Engineer: The target is a MoaD/ThiS family protein from Ignisphaera aggregans, possibly a single domain of it. Its sequence is: MKKKICVKLKVLPPFTPNLKTIESMLHLEDGPTLAKLLTKASNQGILEINKLIEGDELKDNIVILINGKTIFDLKQELNDGDRVVIMPLAPGG
The binder is a nanobody of 115 residues, numbered straight along the chain. The starting sequence is: QVQLQESGGGLVQAGGSLRLSCAASGSISADWVVTWYRQAPGKQREWVATMASTGFRDYASSVEGRFTLSRDNAKNTVYLQMNSLKPEDTAVYYCNLFQHRTDYWGQGTQVTVSS

Structure prediction before any mutation:
Amino acid sequence: MKKKICVKLKVLPPFTPNLKTIESMLHLEDGPTLAKLLTKASNQGILEINKLIEGDELKDNIVILINGKTIFDLKQELNDGDRVVIMPLAPGG
Amino acid sequence: QVQLQESGGGLVQAGGSLRLSCAASGSISADWVVTWYRQAPGKQREWVATMASTGFRDYASSVEGRFTLSRDNAKNTVYLQMNSLKPEDTAVYYCNLFQHRTDYWGQGTQVTVSS
């Protein structure tokens, strides 16, 4: 049985297509990583993944918080009920 | 080096208020994230609230509307105003400062809310 989880995602400008903050709940299947969350969110039009990632790494001007803790590793595993925030750190917000 | 000191905890009756402070000493970046966590005995640490230098503020649903983040840049201090306190808010509260890809932690301050 593959386990499913639910993650609450908040994405701030400029990473959303319409440059407005988007909040959504996403369901992920077994072995969910930050990378899988980002890919699914991009496929659903919640964020523009090419603004977040260069090659296999997050761009320098981005903060991703998982339950308030800054995470840089795209392979970071997610848990059911995790709260993920994607925002610019600065400058130019 | 950066050092954090939490203060403002104590004993308060339900419905009361406390103001926690997270004061940083040392060199503070223009770009930072301060996050409050809390941990009750026998429970996992839980996220409470986050403030970023950009003005971003976010709160756990259990505290939204009751807790408010603010800051005093001249004192390098972030405040957590806790209103309408409930017994379930009883915990040790920790602040975390993230800057220059490094996390700094304080020692924690005890908040006890009696019914």
């Amino acid at each position: 049985m593959k386990k499913k989880i639910c993650v609450k995602l908040k994405v701030l400008p400029p990473f959303t297509p319409n440059l407005k903050t988007i909040e959504s709940m996403l369901h992920l299947e077994d072995g969910p990583t930050l990378a899988k969350l980002l890919t699914k969110a991009s496929n659903q039009g919640i964020l523009e993944i090419n603004k977040l990632i260069e090659g296999d790494e997050l761009k320098d001007n981005i903060v991703i918080l998982i339950n308030g803790k800054t995470i840089f590793d795209l392979k970071q595993e997610l848990n059911d009920g995790d709260r993920v925030v994607i925002m610019p750190l600065a400058p130019g917000g | 080096q950066v050092q954090l000191q939490e203060s403002g905890g104590g004993l308060v009756q339900a419905g009361g208020s406390l103001r926690l402070s997270c004061a940083a000493s040392g060199s503070i970046s223009a770009d930072w994230v301060v996050t409050w966590y809390r941990q009750a005995p026998g429970k996992q640490r839980e996220w409470v609230a986050t403030m970023a230098s950009t003005g971003f503020r976010d709160y756990a649903s259990s505290v939204e509307g009751r807790f408010t983040l603010s800051r005093d840049n001249a004192k390098n201090t972030v405040y957590l105003q806790m209103n309408s306190l409930k017994p379930e808010d009883t915990a040790v509260y920790y602040c975390n400062l993230f800057q220059h890809r490094t996390d700094y932690w304080g020692q924690g301050t005890q908040v006890t809310v009696s019914s």
How does this starting design sit on the target?

Analyst: Everything here, from the structures to the direction of each binding change, is a computer prediction that no measurement has confirmed. In the model, CDR2 covers a nonpolar strand surface: the binder's F56 packs against the target's L12, V85 and M87, and A52 also meets M87. Beside them, D58 forms a salt bridge with the target's K10. In CDR1, D31 and CDR2's T54 both lie against the target's L89, while the side chains of T35 and Y37 hydrogen-bond to the backbone of G68. W47, in the framework, packs on N67 and R83. CDR3 adds F98 against T70 and F72, with R101 also on F72.

Engineer: Take that as the parent. What does A52I + F56L + R101Y do, with two mutations in CDR2 and one in CDR3?

Analyst: It is strongly disfavored by the calculation, so the parent stays. The parent's A52 touches the target's M87, F56 covers L12, V85 and M87, and R101 lies on F72. The model finds no reliable placement for the new side chains, so there are no new contacts to compare. All three replacements could in principle pack, and nothing here shows which one does the harm.

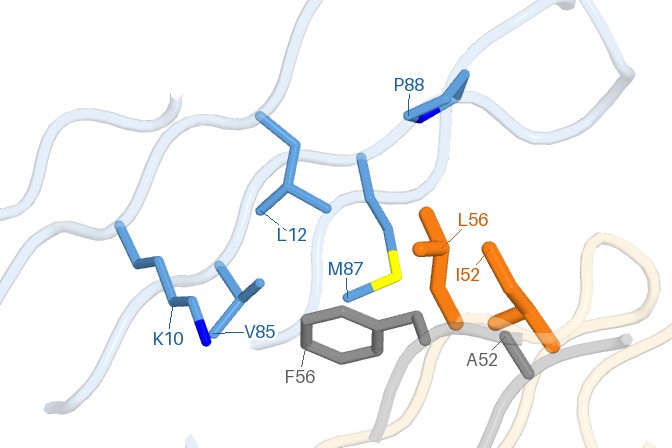
Close-up of A52I and F56L, with the old side chains gray, the new ones orange and the target's K10, L12, V85, M87 and P88 blue. In every panel, a dashed line is a polar contact in that particular model; some don't hold up in repeat predictions, and the text doesn't count them.

Engineer: And F56Y + R101K + D103N on the same parent?

Analyst: This design is predicted to destabilize the complex by a wide margin, and it is dropped. F56 sits among the target's L12, V85 and M87, R101 packs on F72, and D103 has no steady partner. Again the model gives no dependable pose. One plausible factor is that tyrosine brings a polar hydroxyl to a nonpolar patch, though the mutations are not separated.

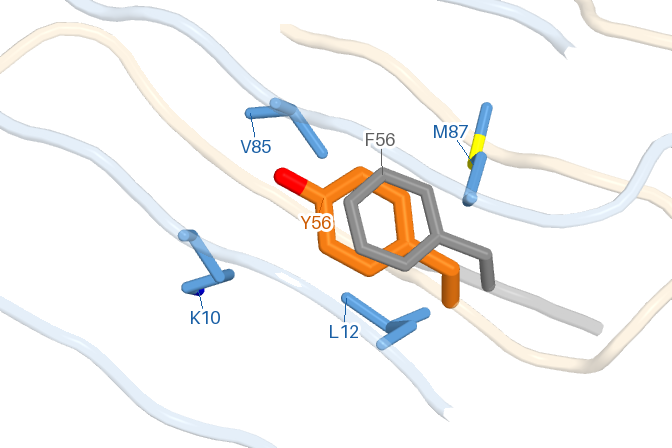
Close-up of F56Y beside the target's K10, L12, V85 and M87.

Engineer: Next is D31I + F98Q + H100L, one mutation in CDR1 and two in CDR3.

Analyst: It is predicted to improve binding, and all three mutations carry forward into a new parent. I31 still packs on the target's L89, now with a nonpolar side chain in place of a charged one, which probably suits leucine better. Q98 gives up F72 but gains hydrogen bonds to both the side chain and backbone of T70. L100, like H100 before it, has no steady contact. Elsewhere, V33 now reaches L65, while Y37 loses its bond to G68's backbone. How the gain divides among the three is unknown.

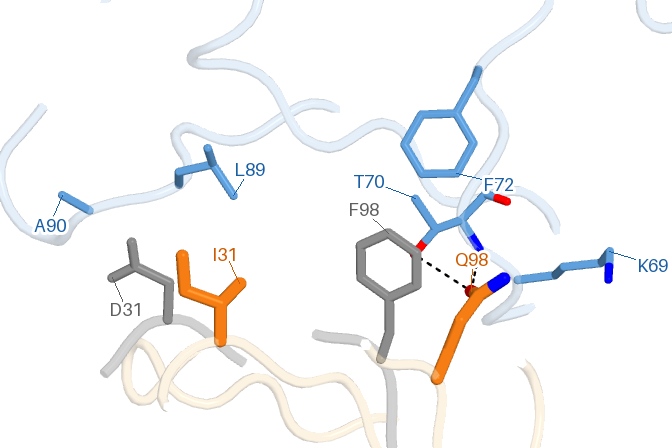
Close-up of D31I and F98Q beside the target's K69, T70, F72, L89 and A90.

Engineer: From this new parent, what about A52K + R101G?

Analyst: It is predicted to be strongly deleterious, and the parent is kept. A52 is a small nonpolar residue against the target's M87, and R101 packs on F72. Lysine would put a positive charge next to that methionine, a likely mismatch, while glycine has no side chain to cover F72. The variant's own pose is too uncertain to read.

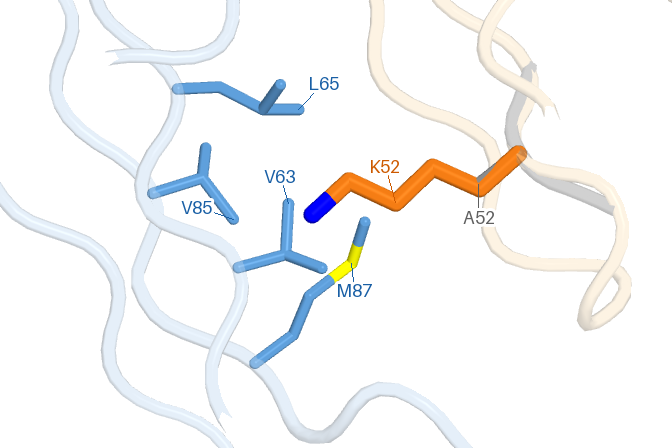
Close-up of A52K laid onto the earlier design's pose, beside the target's V63, L65, V85 and M87.

Engineer: Then T35Y + T54F + D58V, which touches CDR1 once and CDR2 twice?

Analyst: The calculation disfavors it heavily, so nothing carries forward. In the parent, T35's side chain hydrogen-bonds to the backbone of the target's G68, T54 packs on A90 and P91, and D58 forms salt bridges with K10 and R83. Valine has no charge to offer those two basic residues, which probably costs something. The pose is unreliable, so the share owed to the two bulky aromatics stays open.

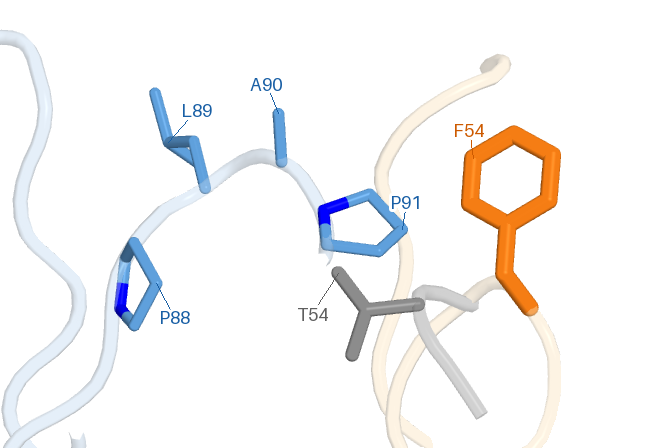
Close-up of T54F laid onto the earlier design's pose, beside the target's P88, L89, A90 and P91.

Engineer: Now I31H + Q98F + D103N. What does the model say?

Analyst: It is predicted to impair binding, clearly but less drastically than the previous design, and the parent stands. H31 touches the target's L89 and A90, and F98 packs on T70 and F72. In exchange, Q98's hydrogen bonds to T70 vanish, and so does D103's salt bridge with K69, since N103 has only a faint contact with T70. V33 gains M87, and Y37 gains bonds to the backbone of G68 and K69, yet the balance is still negative. The lost polar contacts at T70 may be part of the reason.

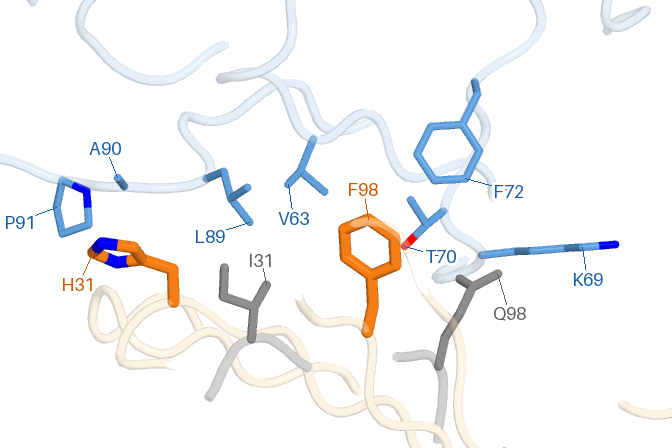
Close-up of I31H and Q98F beside the target's V63, K69, T70, F72, L89, A90 and P91.

Engineer: How does I31L + R101E fare, with a milder change in CDR1 and a charge reversal in CDR3?

Analyst: Badly: it is predicted to destabilize the complex strongly, and the parent remains. Yet L31 still packs on the target's L89 and E101 still packs on F72. Around them, D58 gains packing on R83, T54 loses A90, and D103 loses its salt bridge with K69. Those shifts look too small to explain so large a penalty, so the cause is unresolved.

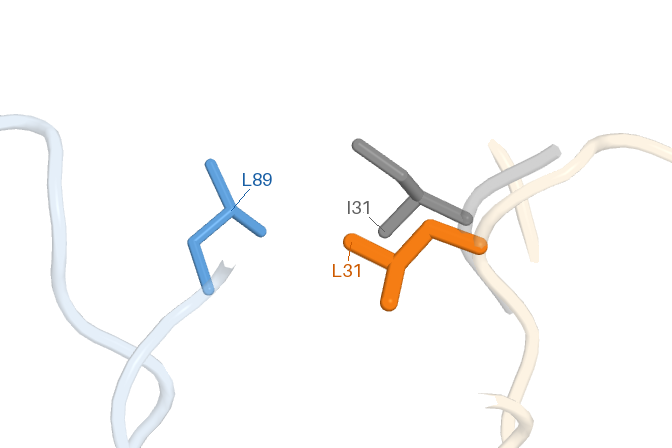
Close-up of I31L beside the target's L89.

Engineer: Consider F56K + R101P on that parent.

Analyst: This one is strongly disfavored by the calculation and is not kept. F56 packs on the target's K10, L12, V85 and M87, while R101 covers F72. A lysine at 56 would set a positive charge near K10, which is also positive, and that repulsion is a reasonable suspect. The model offers no trustworthy pose, and proline's own effect can't be judged from this pair.

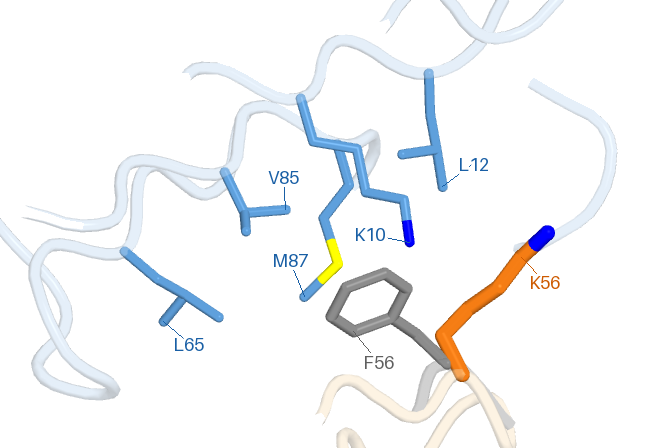
Close-up of F56K laid onto the earlier design's pose, beside the target's K10, L12, L65, V85 and M87.

Engineer: What about T35L + T54I + D103Q, which swaps two threonines for larger nonpolar residues and removes an acid?

Analyst: It is predicted to be highly deleterious, so the parent is unchanged. T35 hydrogen-bonds to G68's backbone, T54 packs on the target's A90 and P91, and D103 pairs with K69. Leucine's side chain can't form a hydrogen bond, so the link to G68 would go, which probably hurts. No clear pose emerges to show what the other two do.

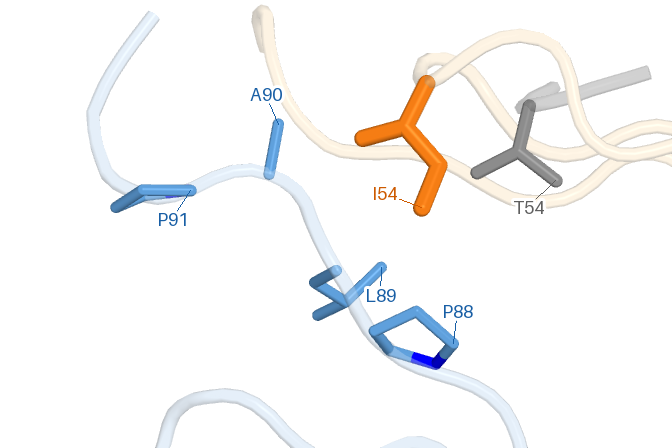
Close-up of T54I beside the target's P88, L89, A90 and P91.

Engineer: And T50D + A52G + D58Y, all in CDR2?

Analyst: The predicted effect is a large loss of binding, and the design is set aside. T50 only grazes the target's L65 and G68, A52 packs on M87, and D58 holds salt bridges to K10 and R83. Tyrosine carries no negative charge to balance those two basic residues, a likely weakness. With no settled pose, the contributions of D50 and G52 can't be told apart from it.

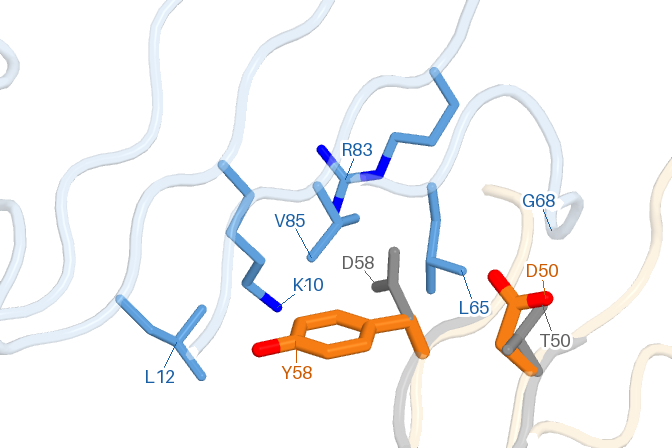
Close-up of T50D and D58Y laid onto the earlier design's pose, beside the target's K10, L12, L65, G68, R83 and V85.

Engineer: Try T54E + F56L + R101W.

Analyst: It is predicted to weaken the complex greatly, and the parent holds. T54 packs on the target's A90 and P91, F56 on K10, L12, V85 and M87, and R101 on F72. Glutamate would bring a charge to the nonpolar A90 and P91, which may be unfavorable. The new arrangement is too uncertain to say whether L56 or W101 contributes.

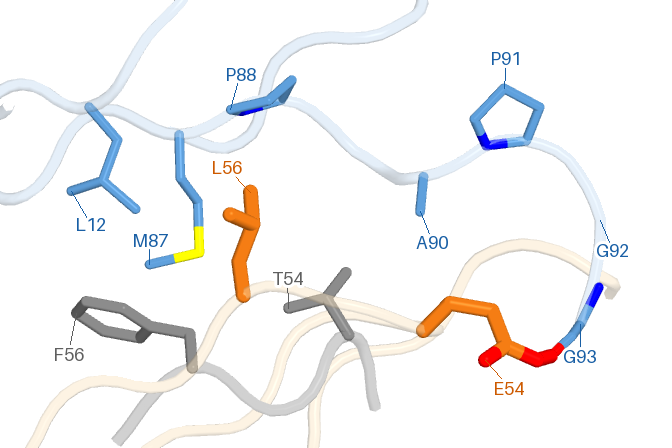
Close-up of T54E and F56L beside the target's L12, M87, P88, A90, P91, G92 and G93.

Engineer: Here F56L comes with different partners: V33I + S53T + F56L.

Analyst: This design is predicted to stabilize the complex, and its three mutations join the parent. I33 packs on both L65 and M87 of the target, where V33 reached only L65; the larger nonpolar side chain plausibly helps. L56 gives up L12 but keeps K10, V85 and M87, and T53 makes no steady contact. T54 trades P91 for M87, and Q98 adds a bond to G68's backbone while losing its packing on T70. D103's salt bridge with K69 disappears, so that contact isn't essential to a gain. F56L was also part of two rejected designs, so it earns no credit alone.

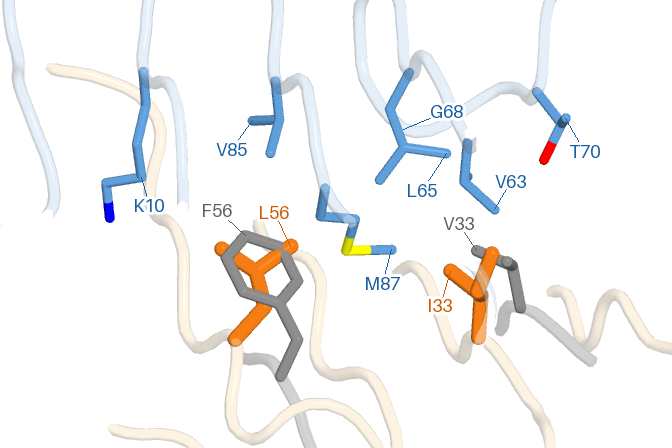
Close-up of V33I and F56L beside the target's K10, V63, L65, G68, T70, V85 and M87.

Engineer: With those in place, what happens with L56F + Q98F + T102V?

Analyst: It is strongly disfavored, so L56 and Q98 stay. F56 regains the target's L12 beside V85 and M87 but drops K10. F98 packs on T70 and F72, but the hydrogen bonds that Q98 made to T70 and G68 are gone, a probable cost. V102, like T102, has no steady contact. I33 swaps L65 for V63, T54 swaps M87 for P91, and Y37 gains a bond to G68's backbone. D58 also moves away from the like-charged E23, but that relief isn't enough.

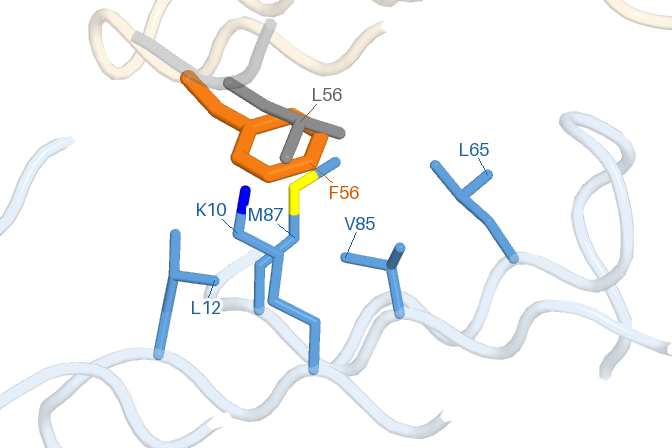
Close-up of L56F beside the target's K10, L12, L65, V85 and M87.

Engineer: Now T35S + R101P, a small trim in CDR1 with proline back in CDR3.

Analyst: It is predicted to be beneficial, and both mutations enter the parent. S35 keeps the hydrogen bond to the backbone of the target's G68 with a smaller side chain, which may fit well there. P101 loses R101's packing on F72 and gains no steady contact, so that packing looks dispensable in this setting. Meanwhile T54 adds P88 and L100 begins to pack on T70. The model doesn't isolate either mutation.

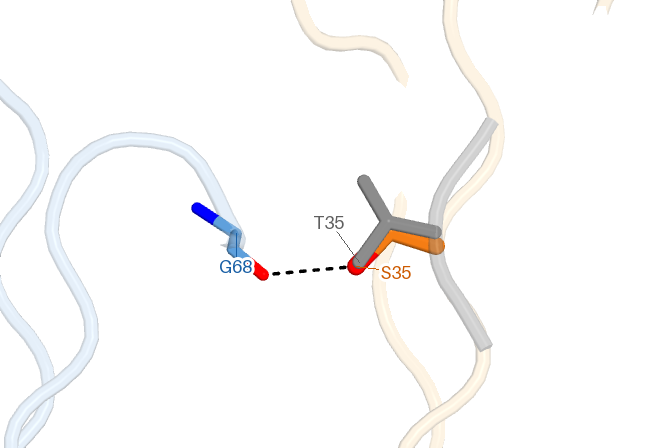
Close-up of T35S beside the target's G68.

Engineer: Can position 35 take something bigger? The design is S35H + T54S.

Analyst: The calculation says this pair is much worse, and the parent stays. H35 keeps the bond to G68's backbone and adds packing on the target's L65 and G68, while S54 keeps M87 and P88. Y37 gains a bond to G68's backbone, L56 gains L12, and R57's backbone hydrogen-bonds to K10. Against that, I33 loses L65, Y37 loses its bond to N67's backbone, and S61 loses K8. The bulkier histidine may be displacing I33 from L65.

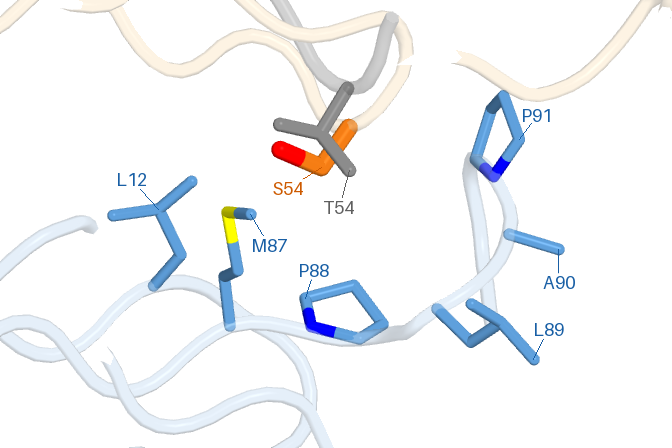
Close-up of T54S beside the target's L12, M87, P88, L89, A90 and P91.

Engineer: What of I31S + T50S + R57W?

Analyst: It is predicted to impair binding, a plain loss rather than a severe one, and is not adopted. S31 only brushes the target's L89 and A90, where I31 packed firmly on L89; a small polar side chain probably covers leucine poorly. S50 keeps just a light touch on G68. W57's backbone gains a hydrogen bond to K10, and T54 exchanges M87 and P88 for A90.

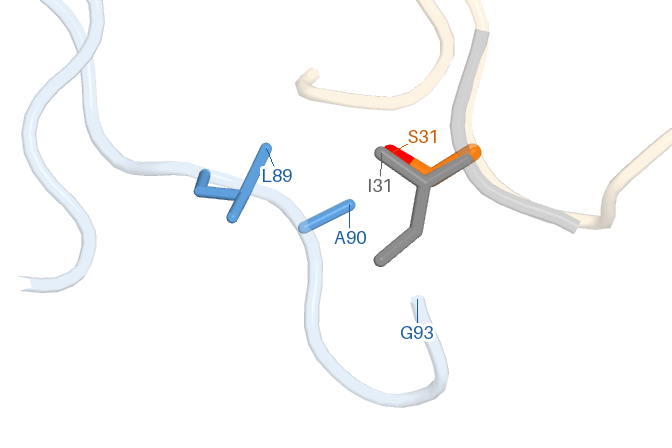
Close-up of I31S beside the target's L89, A90 and G93.

Engineer: T50S returns, this time with a charge reversal: T50S + D58R.

Analyst: A large destabilization is predicted, and D58 remains in the parent. It forms salt bridges with the target's K10 and R83, despite lying near the like-charged E23. Arginine would face two positive residues instead, so repulsion is the likely problem. T50 makes only slight contact with L65 and G68, and without a dependable pose the effect of S50 is unclear.

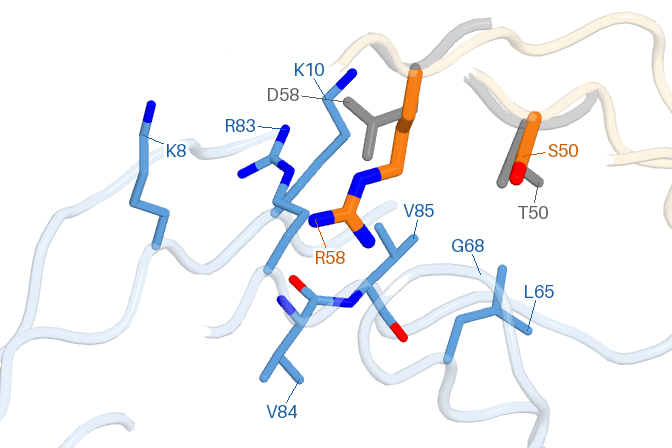
Close-up of T50S and D58R laid onto the earlier design's pose, beside the target's K8, K10, L65, G68, R83, V84 and V85.

Engineer: Then I31F + S35N, both in CDR1?

Analyst: This design is predicted to be neutral, about level with the parent, which is therefore kept. F31 packs on the target's V63, L89 and A90, a broader reach than I31 has. N35 keeps the hydrogen bond to G68's backbone and packs on G68 too. T54 loses P88. Both replacements preserve the character of the originals, nonpolar at 31 and hydrogen-bonding at 35, which may be why little changes.

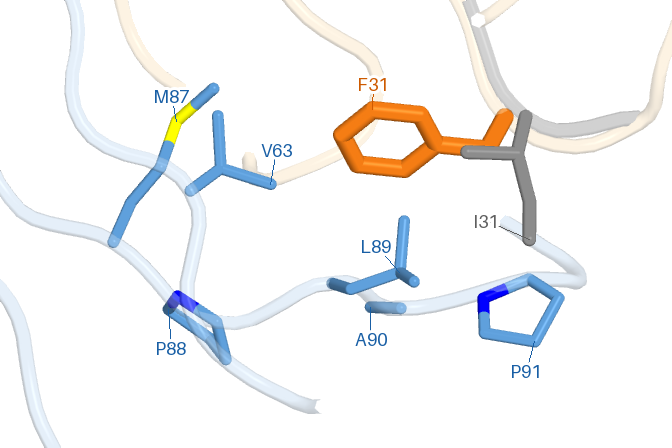
Close-up of I31F beside the target's V63, M87, P88, L89, A90 and P91.

Engineer: And I33L + S35Y?

Analyst: It is strongly disfavored by the calculation, and the parent is retained. I33 packs on the target's L65 and M87, and S35 bonds to G68's backbone. Tyrosine is far larger than serine and may not fit beside G68. The pose is unreliable, so any penalty from leucine at 33 remains hidden.

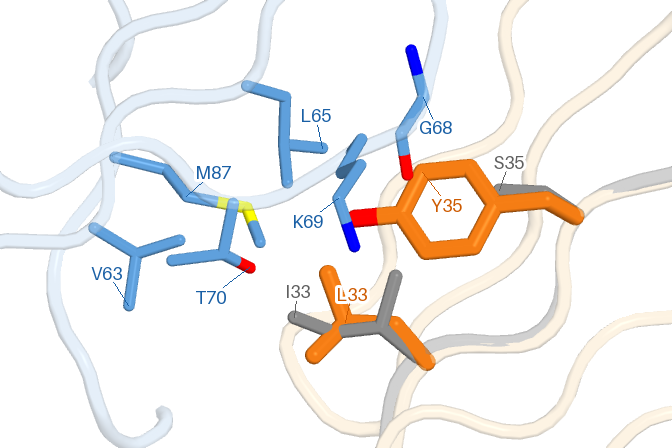
Close-up of I33L and S35Y laid onto the earlier design's pose, beside the target's V63, L65, G68, K69, T70 and M87.

Engineer: So which design ends up best?

Analyst: The best is the parent that took in T35S + R101P. Relative to the start it carries D31I + V33I + T35S + S53T + F56L + F98Q + H100L + R101P, and it is predicted to bind far better than the starting design. Its sequence is: QVQLQESGGGLVQAGGSLRLSCAASGSISAIWIVSWYRQAPGKQREWVATMATTGLRDYASSVEGRFTLSRDNAKNTVYLQMNSLKPEDTAVYYCNLQQLPTDYWGQGTQVTVSS

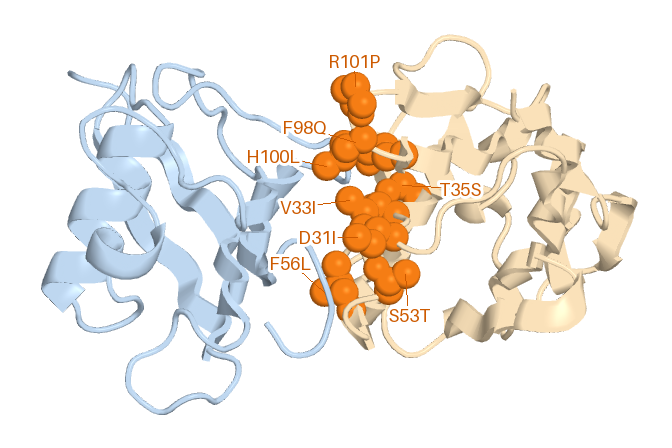
The whole final complex, with the target pale blue, the binder pale orange and the side chains that differ from the start shown as orange spheres.

Engineer: What does this target want from a binder?

Analyst: The predictions favor a nonpolar core with a few well-placed polar contacts around it. Every design changes at least two positions, so these lessons are tendencies, not proofs.

At 31, facing the target's L89, isoleucine does well and phenylalanine looks equivalent, while histidine and serine appear only in losing designs. At 33, isoleucine spans L65 and M87. At 52, alanine against M87 is best left alone: isoleucine, lysine and glycine all sit in rejected designs. Position 56 favors a nonpolar side chain over V85 and M87. Leucine serves there in the best design, though its success depends on its partners, and lysine and tyrosine are poor bets.

The polar positions are more particular. Position 58 calls for an acid to pair with K10 and R83; valine, tyrosine and arginine all come with heavy predicted losses. Position 35 favors a small side chain that can hydrogen-bond to G68's backbone, so serine suits it and asparagine seems tolerable, but leucine, histidine and tyrosine are risky. At 98, glutamine's hydrogen bonds to T70 and G68 are preferred over phenylalanine's packing on F72. T54 is worth keeping, since every design that replaces it loses.

Position 101 is harder to read: proline appears in both a winning and a losing design, so its value depends on context. Above all, avoid placing positive charge near K10 and R83, or bulk beside G68.